The target is acyl carrier protein.

Target sequence: MSDTEERVKKIIVEHLGVDADKVVQNASFIDDLGADSLDTVELVMAFEEEFGIEIPDDAAETIFTVNDAVKFIDKASS

Starting minibinder sequence: SRRSRIIREIIGIARAIPGHVEDHIRDVERHVRLVRAGDPERRVKEAKDAVRKDAFRIFRKAARIERLLKQL

Co-folded model of the target and the binder:
């Protein structure tokens, strides 16, 4: 597990109150982890703060899974 | 000034919200029509996802404004 993935997973567990075992790469925040639209906004903003990045609104709309977040963050951090 | 830039940014973000609200109303009405008509589950889900996307856009912009207000 990459450092980015580990930090993303920790944020998700903390915000959604879900078991870490459920936070797998392809788990959908909404469909699999019980997030609503407000939760997903809060997750995106927490990712921005943790990684010191700005996620454009149209990109933020496409972040549905751990993998989606990690891919964007790794690309934005490069 | 820095305060002036932040205020202009807040106003610009806020000005985009009414369009999202209009989209939200339209998408909610469409979702209701598809449910009442007994349309296929796939189409009903697509309409529901559009409603969720509109909600995301509204919430995201409101949260961005709050973050900027904290800087004033």
């Amino acid at each position: 597990m990459s450092d980015t993935e580990e930090r993303v997973k920790k944020i998700i567990v903390e915000h959604l109150g879900v078991d870490a075992d459920k936070v797998v790469q392809n788990a959908s925040f909404i469909d699999d982890l019980g997030a609503d639209s407000l939760d997903t906004v809060e997750l995106v903003m927490a990712f921005e703060e943790e990684f010191g990045i700005e996620i454009p609104d149209d990109a933020a709309e496409t972040i549905f899974t751990v993998n989606d977040a990690v891919k964007f963050i790794d690309k934005a951090s490069s | 000034s820095r305060r002036s830039r932040i205020i202009r940014e807040i106003i610009g973000i806020a000005r985009a919200i009414p369009g999202h609200v209009e989209d939200h109303i339209r998408d909610v009405e469409r979702h209701v029509r598809l449910v009442r008509a007994g349309d296929p589950e796939r189409r009903v889900k697509e309409a529901k996802d559009a409603v969720r996307k509109d909600a995301f856009r509204i919430f995201r912009k409101a949260a961005r404004i709050e973050r900027l207000l904290k800087q004033l």

All structures and effects described here are computed predictions, not experimental measurements.

## Design 1: R52H

The replacement R52H, in the binder's second helix, ranks higher than the starting design. Arg52 offers only a backbone hydrogen bond to the target's Ser37, whereas His52 hydrogen-bonds to that serine and rests against it, Ile30 and Thr40. The compact ring probably fits this patch better than a long, flexible chain. This design becomes the parent, the basis for further replacements.

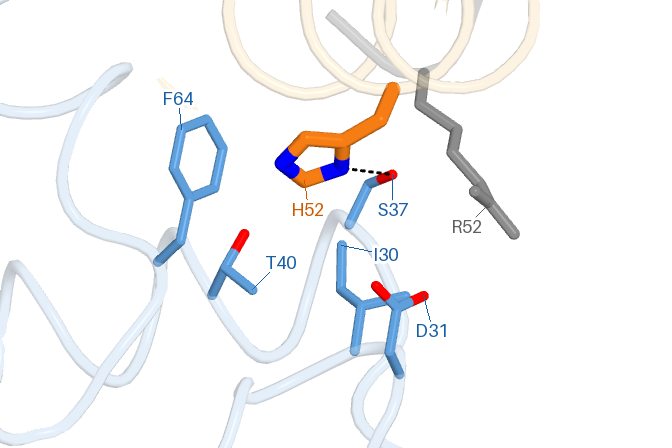
R52H near target Ile30, Ser37 and Thr40, with the old side chain gray, the new one orange and target residues blue. Each close-up shows one of several predicted models, with close polar atoms joined by dashes; the text counts only contacts that most of the models share.

## Design 2: F56W

With F56W, one turn along the helix, the modelled interface deteriorates sharply. The parent's Phe56 nestles among target Thr40, Val41, Val44, Ala60 and Glu61. Tryptophan may be too bulky for this site, though the prediction yields no reliable arrangement to inspect. Phe56 stays.

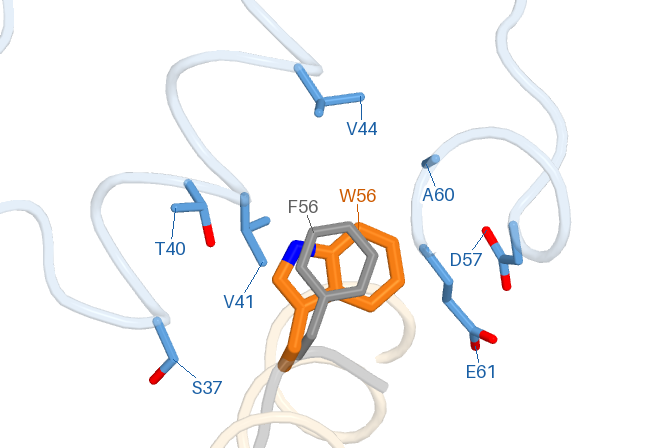
F56W among target Thr40, Val41, Val44, Ala60 and Glu61.

## Design 3: K45E

Reversing a charge with K45E leaves the ranking about the same. Binder Lys45 forms a salt bridge with target Asp31, while glutamate finds no lasting partner. The bridge seems to contribute little, and the parent is kept.

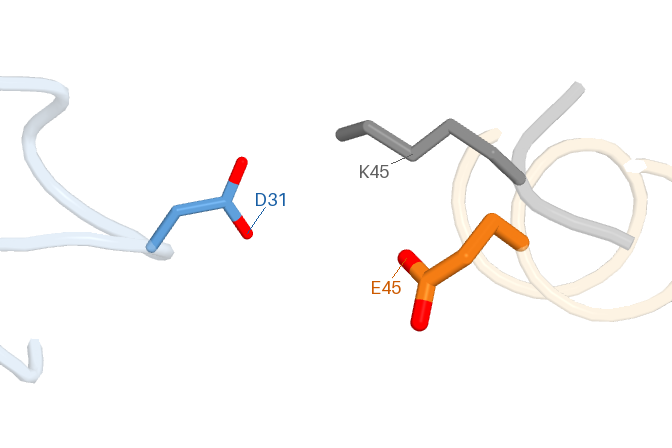
K45E beside target Asp31.

## Design 4: F59L

F59L is predicted to have little effect on binding. Binder Phe59 lies against target Ser37, Leu38 and Val41, and leucine reaches only the first two. A smaller hydrophobic group apparently suffices, but it is not carried forward.

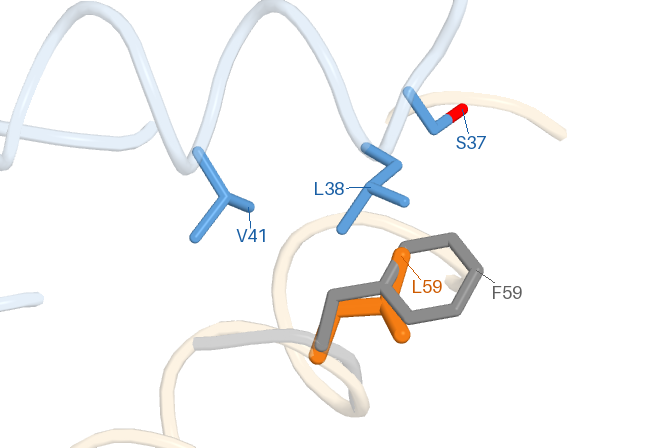
F59L with target Ser37, Leu38 and Val41.

## Design 5: R60H

The R60H design ranks lower than the parent. Binder Arg60 touches target Val41, forms salt bridges with Glu48 and Asp57, and hydrogen-bonds to the Ile55 backbone. Histidine keeps the Val41 contact and hydrogen-bonds to Asp57, which probably cannot make up for the lost charge pairing. The parent is unchanged.

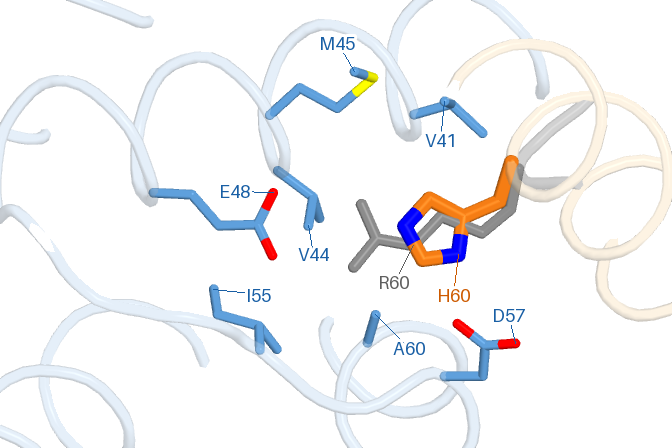
R60H near target Val41, Glu48, Ile55 and Asp57.

## Design 6: F59W

Enlarging the ring with F59W is predicted to diminish binding. Tryptophan meets the same target residues as phenylalanine, but the binder's His52 loses its snug fit against target Ser37 and Thr40, while gaining a backbone hydrogen bond to the serine. The added bulk may shift the helix, so that the cost appears two turns away. Phe59 is retained.

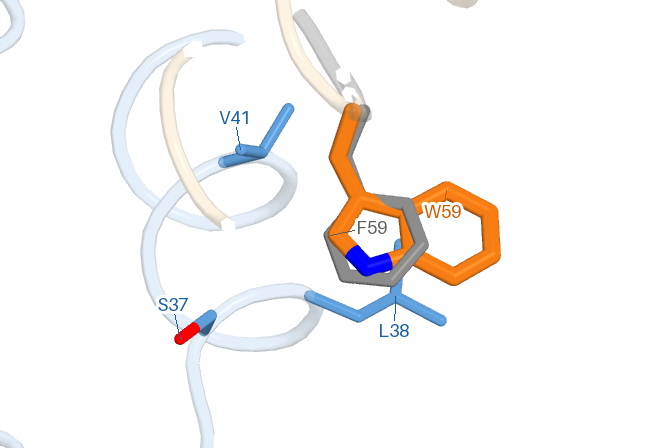
F59W with target Ser37, Leu38 and Val41.

## Design 7: I13R

With I13R, in the binder's first helix, the modelled interface improves. Ile13 has no persistent contact with the target, but the long, positive arginine reaches its Asp57 to form a salt bridge. Binder Arg64 also pairs with target Glu54, while binder Lys61 releases Asp57 and Phe56 loses touch with target Val44. Extra positive charge facing this acidic region plausibly explains the gain. This design is the new parent.

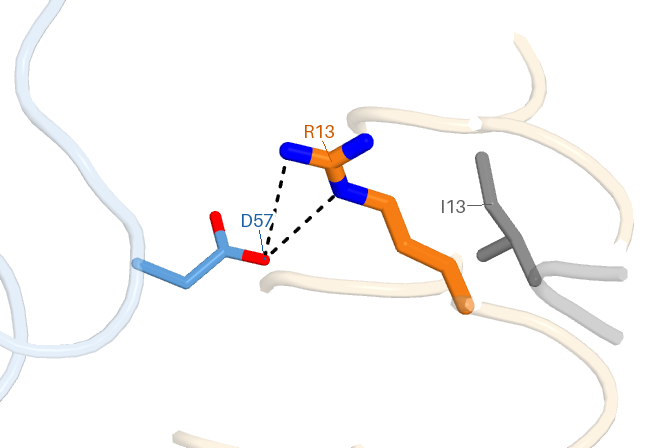
I13R beside target Asp57.

## Design 8: R67M

R67M, near the end of the second helix, ranks level with the parent. Arg67's salt bridge to target Glu48 gives way to a glancing contact with Met45, and binder Arg64 loses its bridge to target Asp57. These pairings appear dispensable here. The parent stays.

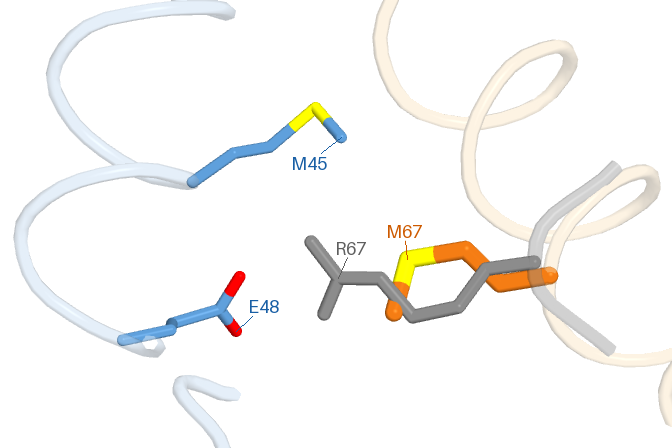
R67M near target Met45 and Glu48.

## Design 9: A63I and R67T

Together, A63I and R67T make no appreciable difference to predicted binding. Binder Ile63 leans on target Met45 just as alanine does, while the short Thr67 gives up the bridge to target Glu48. Binder Phe59 and Arg64 also lose their links to target Val41 and Asp57, respectively. The two replacements cannot be judged separately, and neither is kept.

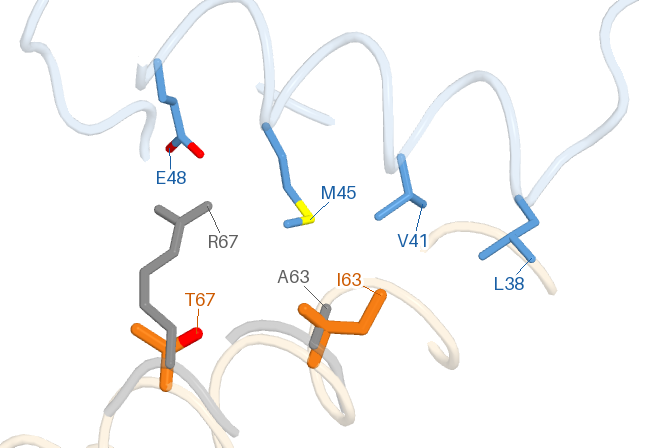
A63I and R67T with target Leu38, Val41, Met45 and Glu48.

## Design 10: F56N

F56N is predicted to diminish binding greatly. Asparagine touches target Ser37 and hydrogen-bonds to Thr40, but abandons the ring's contacts with Val41, Ala60 and Glu61. A small polar group seems a poor substitute for a broad nonpolar surface, even with a new hydrogen bond. The parent keeps Phe56.

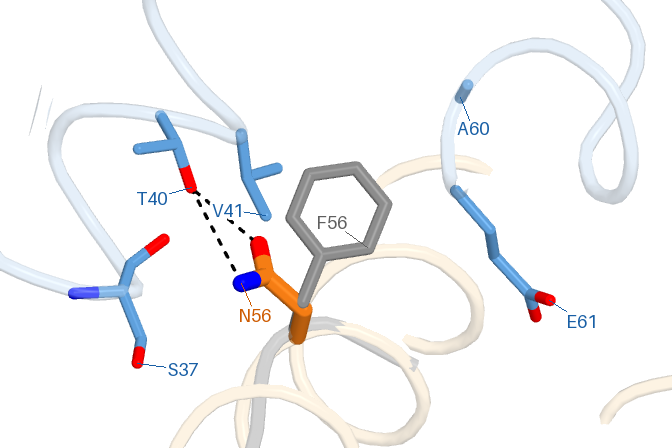
F56N among target Ser37, Thr40, Val41, Ala60 and Glu61.

## Design 11: R60L

R60L is predicted to boost binding. Leucine gives up arginine's salt bridges and hydrogen bond, and simply sits against target Val41 and Asp57. Nearby, binder Phe56, Arg57 and Lys61 regain contacts with target Val44, Glu61 and Asp57, respectively.

The site probably rewards hydrophobic packing, which the more polar histidine supplies less well. Arg13, absent from the histidine design, may also ease the loss of charge by pairing with target Asp57. Leu60 joins the parent.

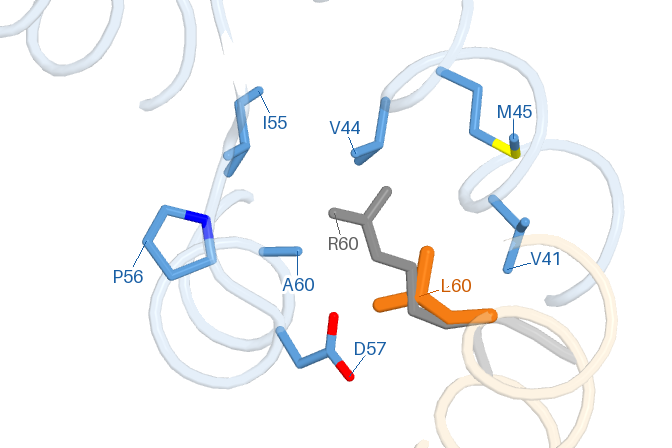
R60L near target Val41, Val44 and Asp57.

## Design 12: K61E

The ranking hardly moves with K61E. Binder Lys61's salt bridge to target Asp57 is replaced by two negative charges close together. That would normally be unfavorable, so the contacts do not explain the tolerance. The replacement is not adopted.

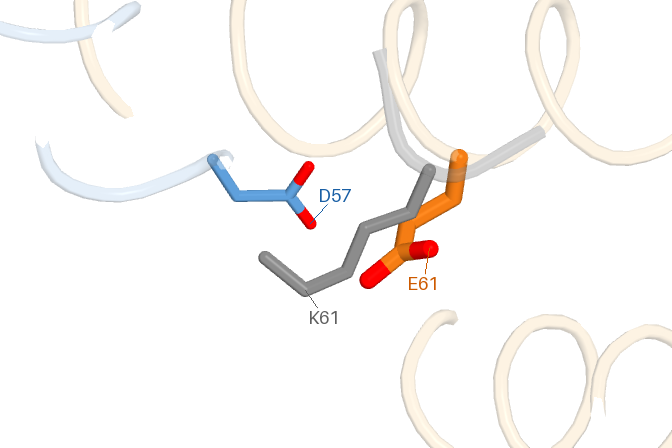
K61E beside target Asp57.

## Design 13: F56W

On the current parent, F56W ranks far lower. Tryptophan hydrogen-bonds to target Thr40 and touches Ser37, Val41, Ala60 and Glu61, but misses Val44. Binder Phe59 also comes away from target Val41. The larger ring seems unable to settle where phenylalanine does, even beside the smaller Leu60, and Phe56 remains.

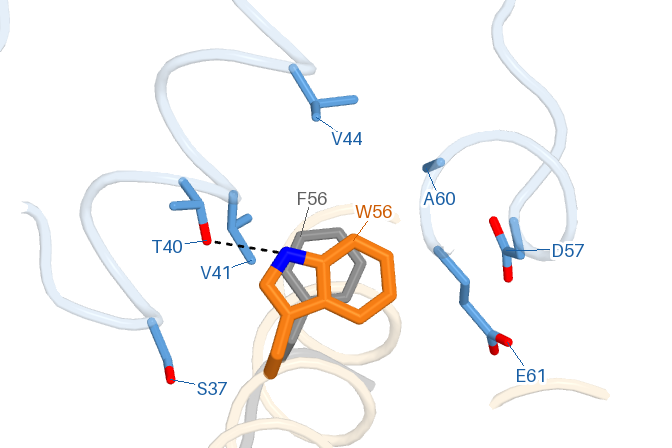
F56W among target Ser37, Thr40, Val41, Val44, Ala60 and Glu61.

## Design 14: R67Y

The modelled interface is about as good with R67Y as without it. In this parent, Arg67 lies along target Met45 and pairs with Glu48, whereas tyrosine only grazes Met45. As with methionine, the result suggests a permissive position. Arg67 is kept.

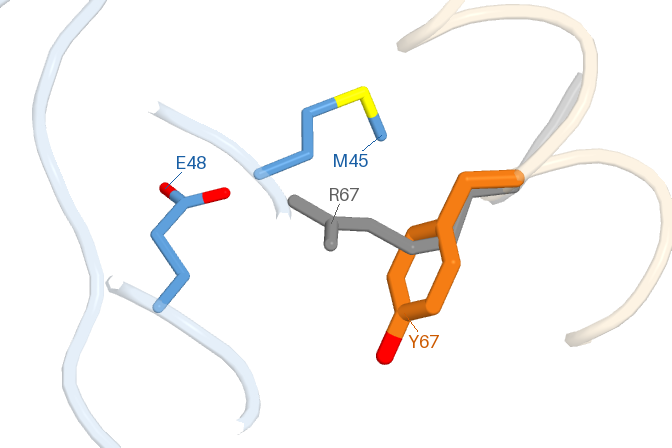
R67Y near target Met45 and Glu48.

## Design 15: K53L and K61H

Combining K53L with K61H improves the modelled interface. Binder Leu53 settles against target Glu61, which Lys53 only brushes, while His61 trades lysine's salt bridge with target Asp57 for a faint contact. Binder Arg64 also comes to rest on target Met45. Leucine may help by covering the glutamate's nonpolar stem, but neither replacement is tested alone, so the credit belongs to the pair. Both enter the parent.

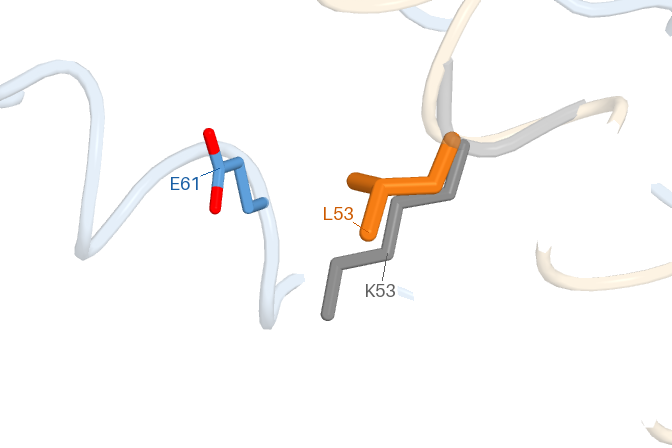
K53L beside target Glu61.

## Design 16: F59L

In this new setting, F59L leaves predicted binding essentially unchanged. Leucine again holds target Ser37 and Leu38 and loses Val41, which supports the idea that this position need not be aromatic. The parent retains Phe59.

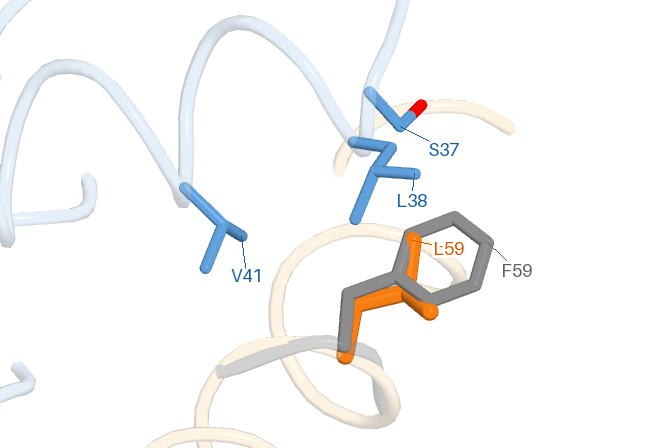
F59L with target Ser37, Leu38 and Val41.

## Design 17: L60F

L60F ranks on a par with the parent. Phenylalanine keeps leucine's contacts with target Val41 and Asp57 and adds Ala60. However, binder Arg57 no longer lies against target Glu61, and binder Arg64 loses contacts with target Met45 and Asp57. The gains and losses may cancel, and Leu60 stays.

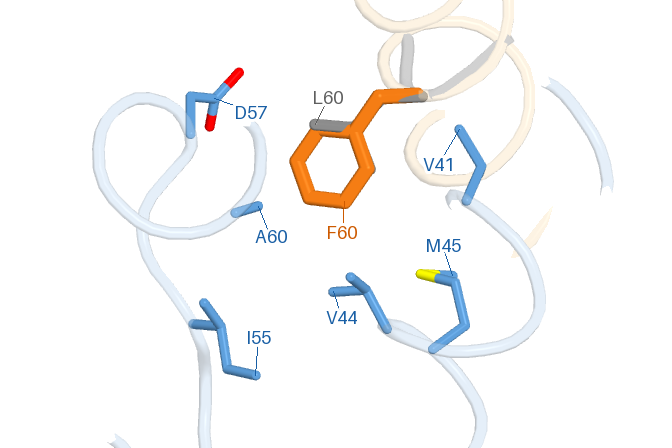
L60F near target Val41, Asp57 and Ala60.

## The resulting design

The best overall is design 15, which carries I13R, R52H, K53L, R60L and K61H and ranks far higher than the start, with a confidently predicted interface.

Final sequence: SRRSRIIREIIGRARAIPGHVEDHIRDVERHVRLVRAGDPERRVKEAKDAVHLDAFRIFLHAARIERLLKQL

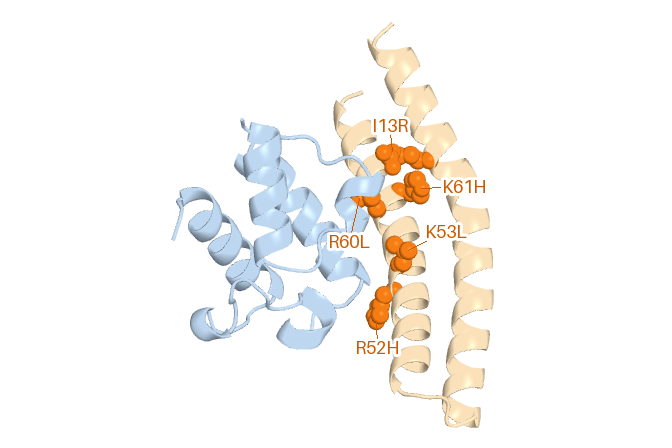
The whole final complex, with the target pale blue, the binder pale orange and side chains that differ from the start as orange spheres.

## What the target wants

The predictions favor a binder helix that lays nonpolar side chains around the target's Val41. Binder position 56 is the most demanding, preferring phenylalanine by a wide margin. Positions 59 and 60 each accept leucine or phenylalanine. Histidine suits position 52, next to target Ile30 and Ser37, and binder Leu53 and His61 are favored as a pair.

Around this center, binder arginines 13, 57, 64 and 67 meet the target's acidic Glu48, Asp57 and Glu61. Salt bridges appear unequal in value: arginine at 13 is predicted to help, while the bridges from binder positions 45, 61 and 67 can be lost at little cost.

The choices to avoid in the binder are oversized tryptophan at 56 or 59, small polar asparagine at 56, and histidine at 60.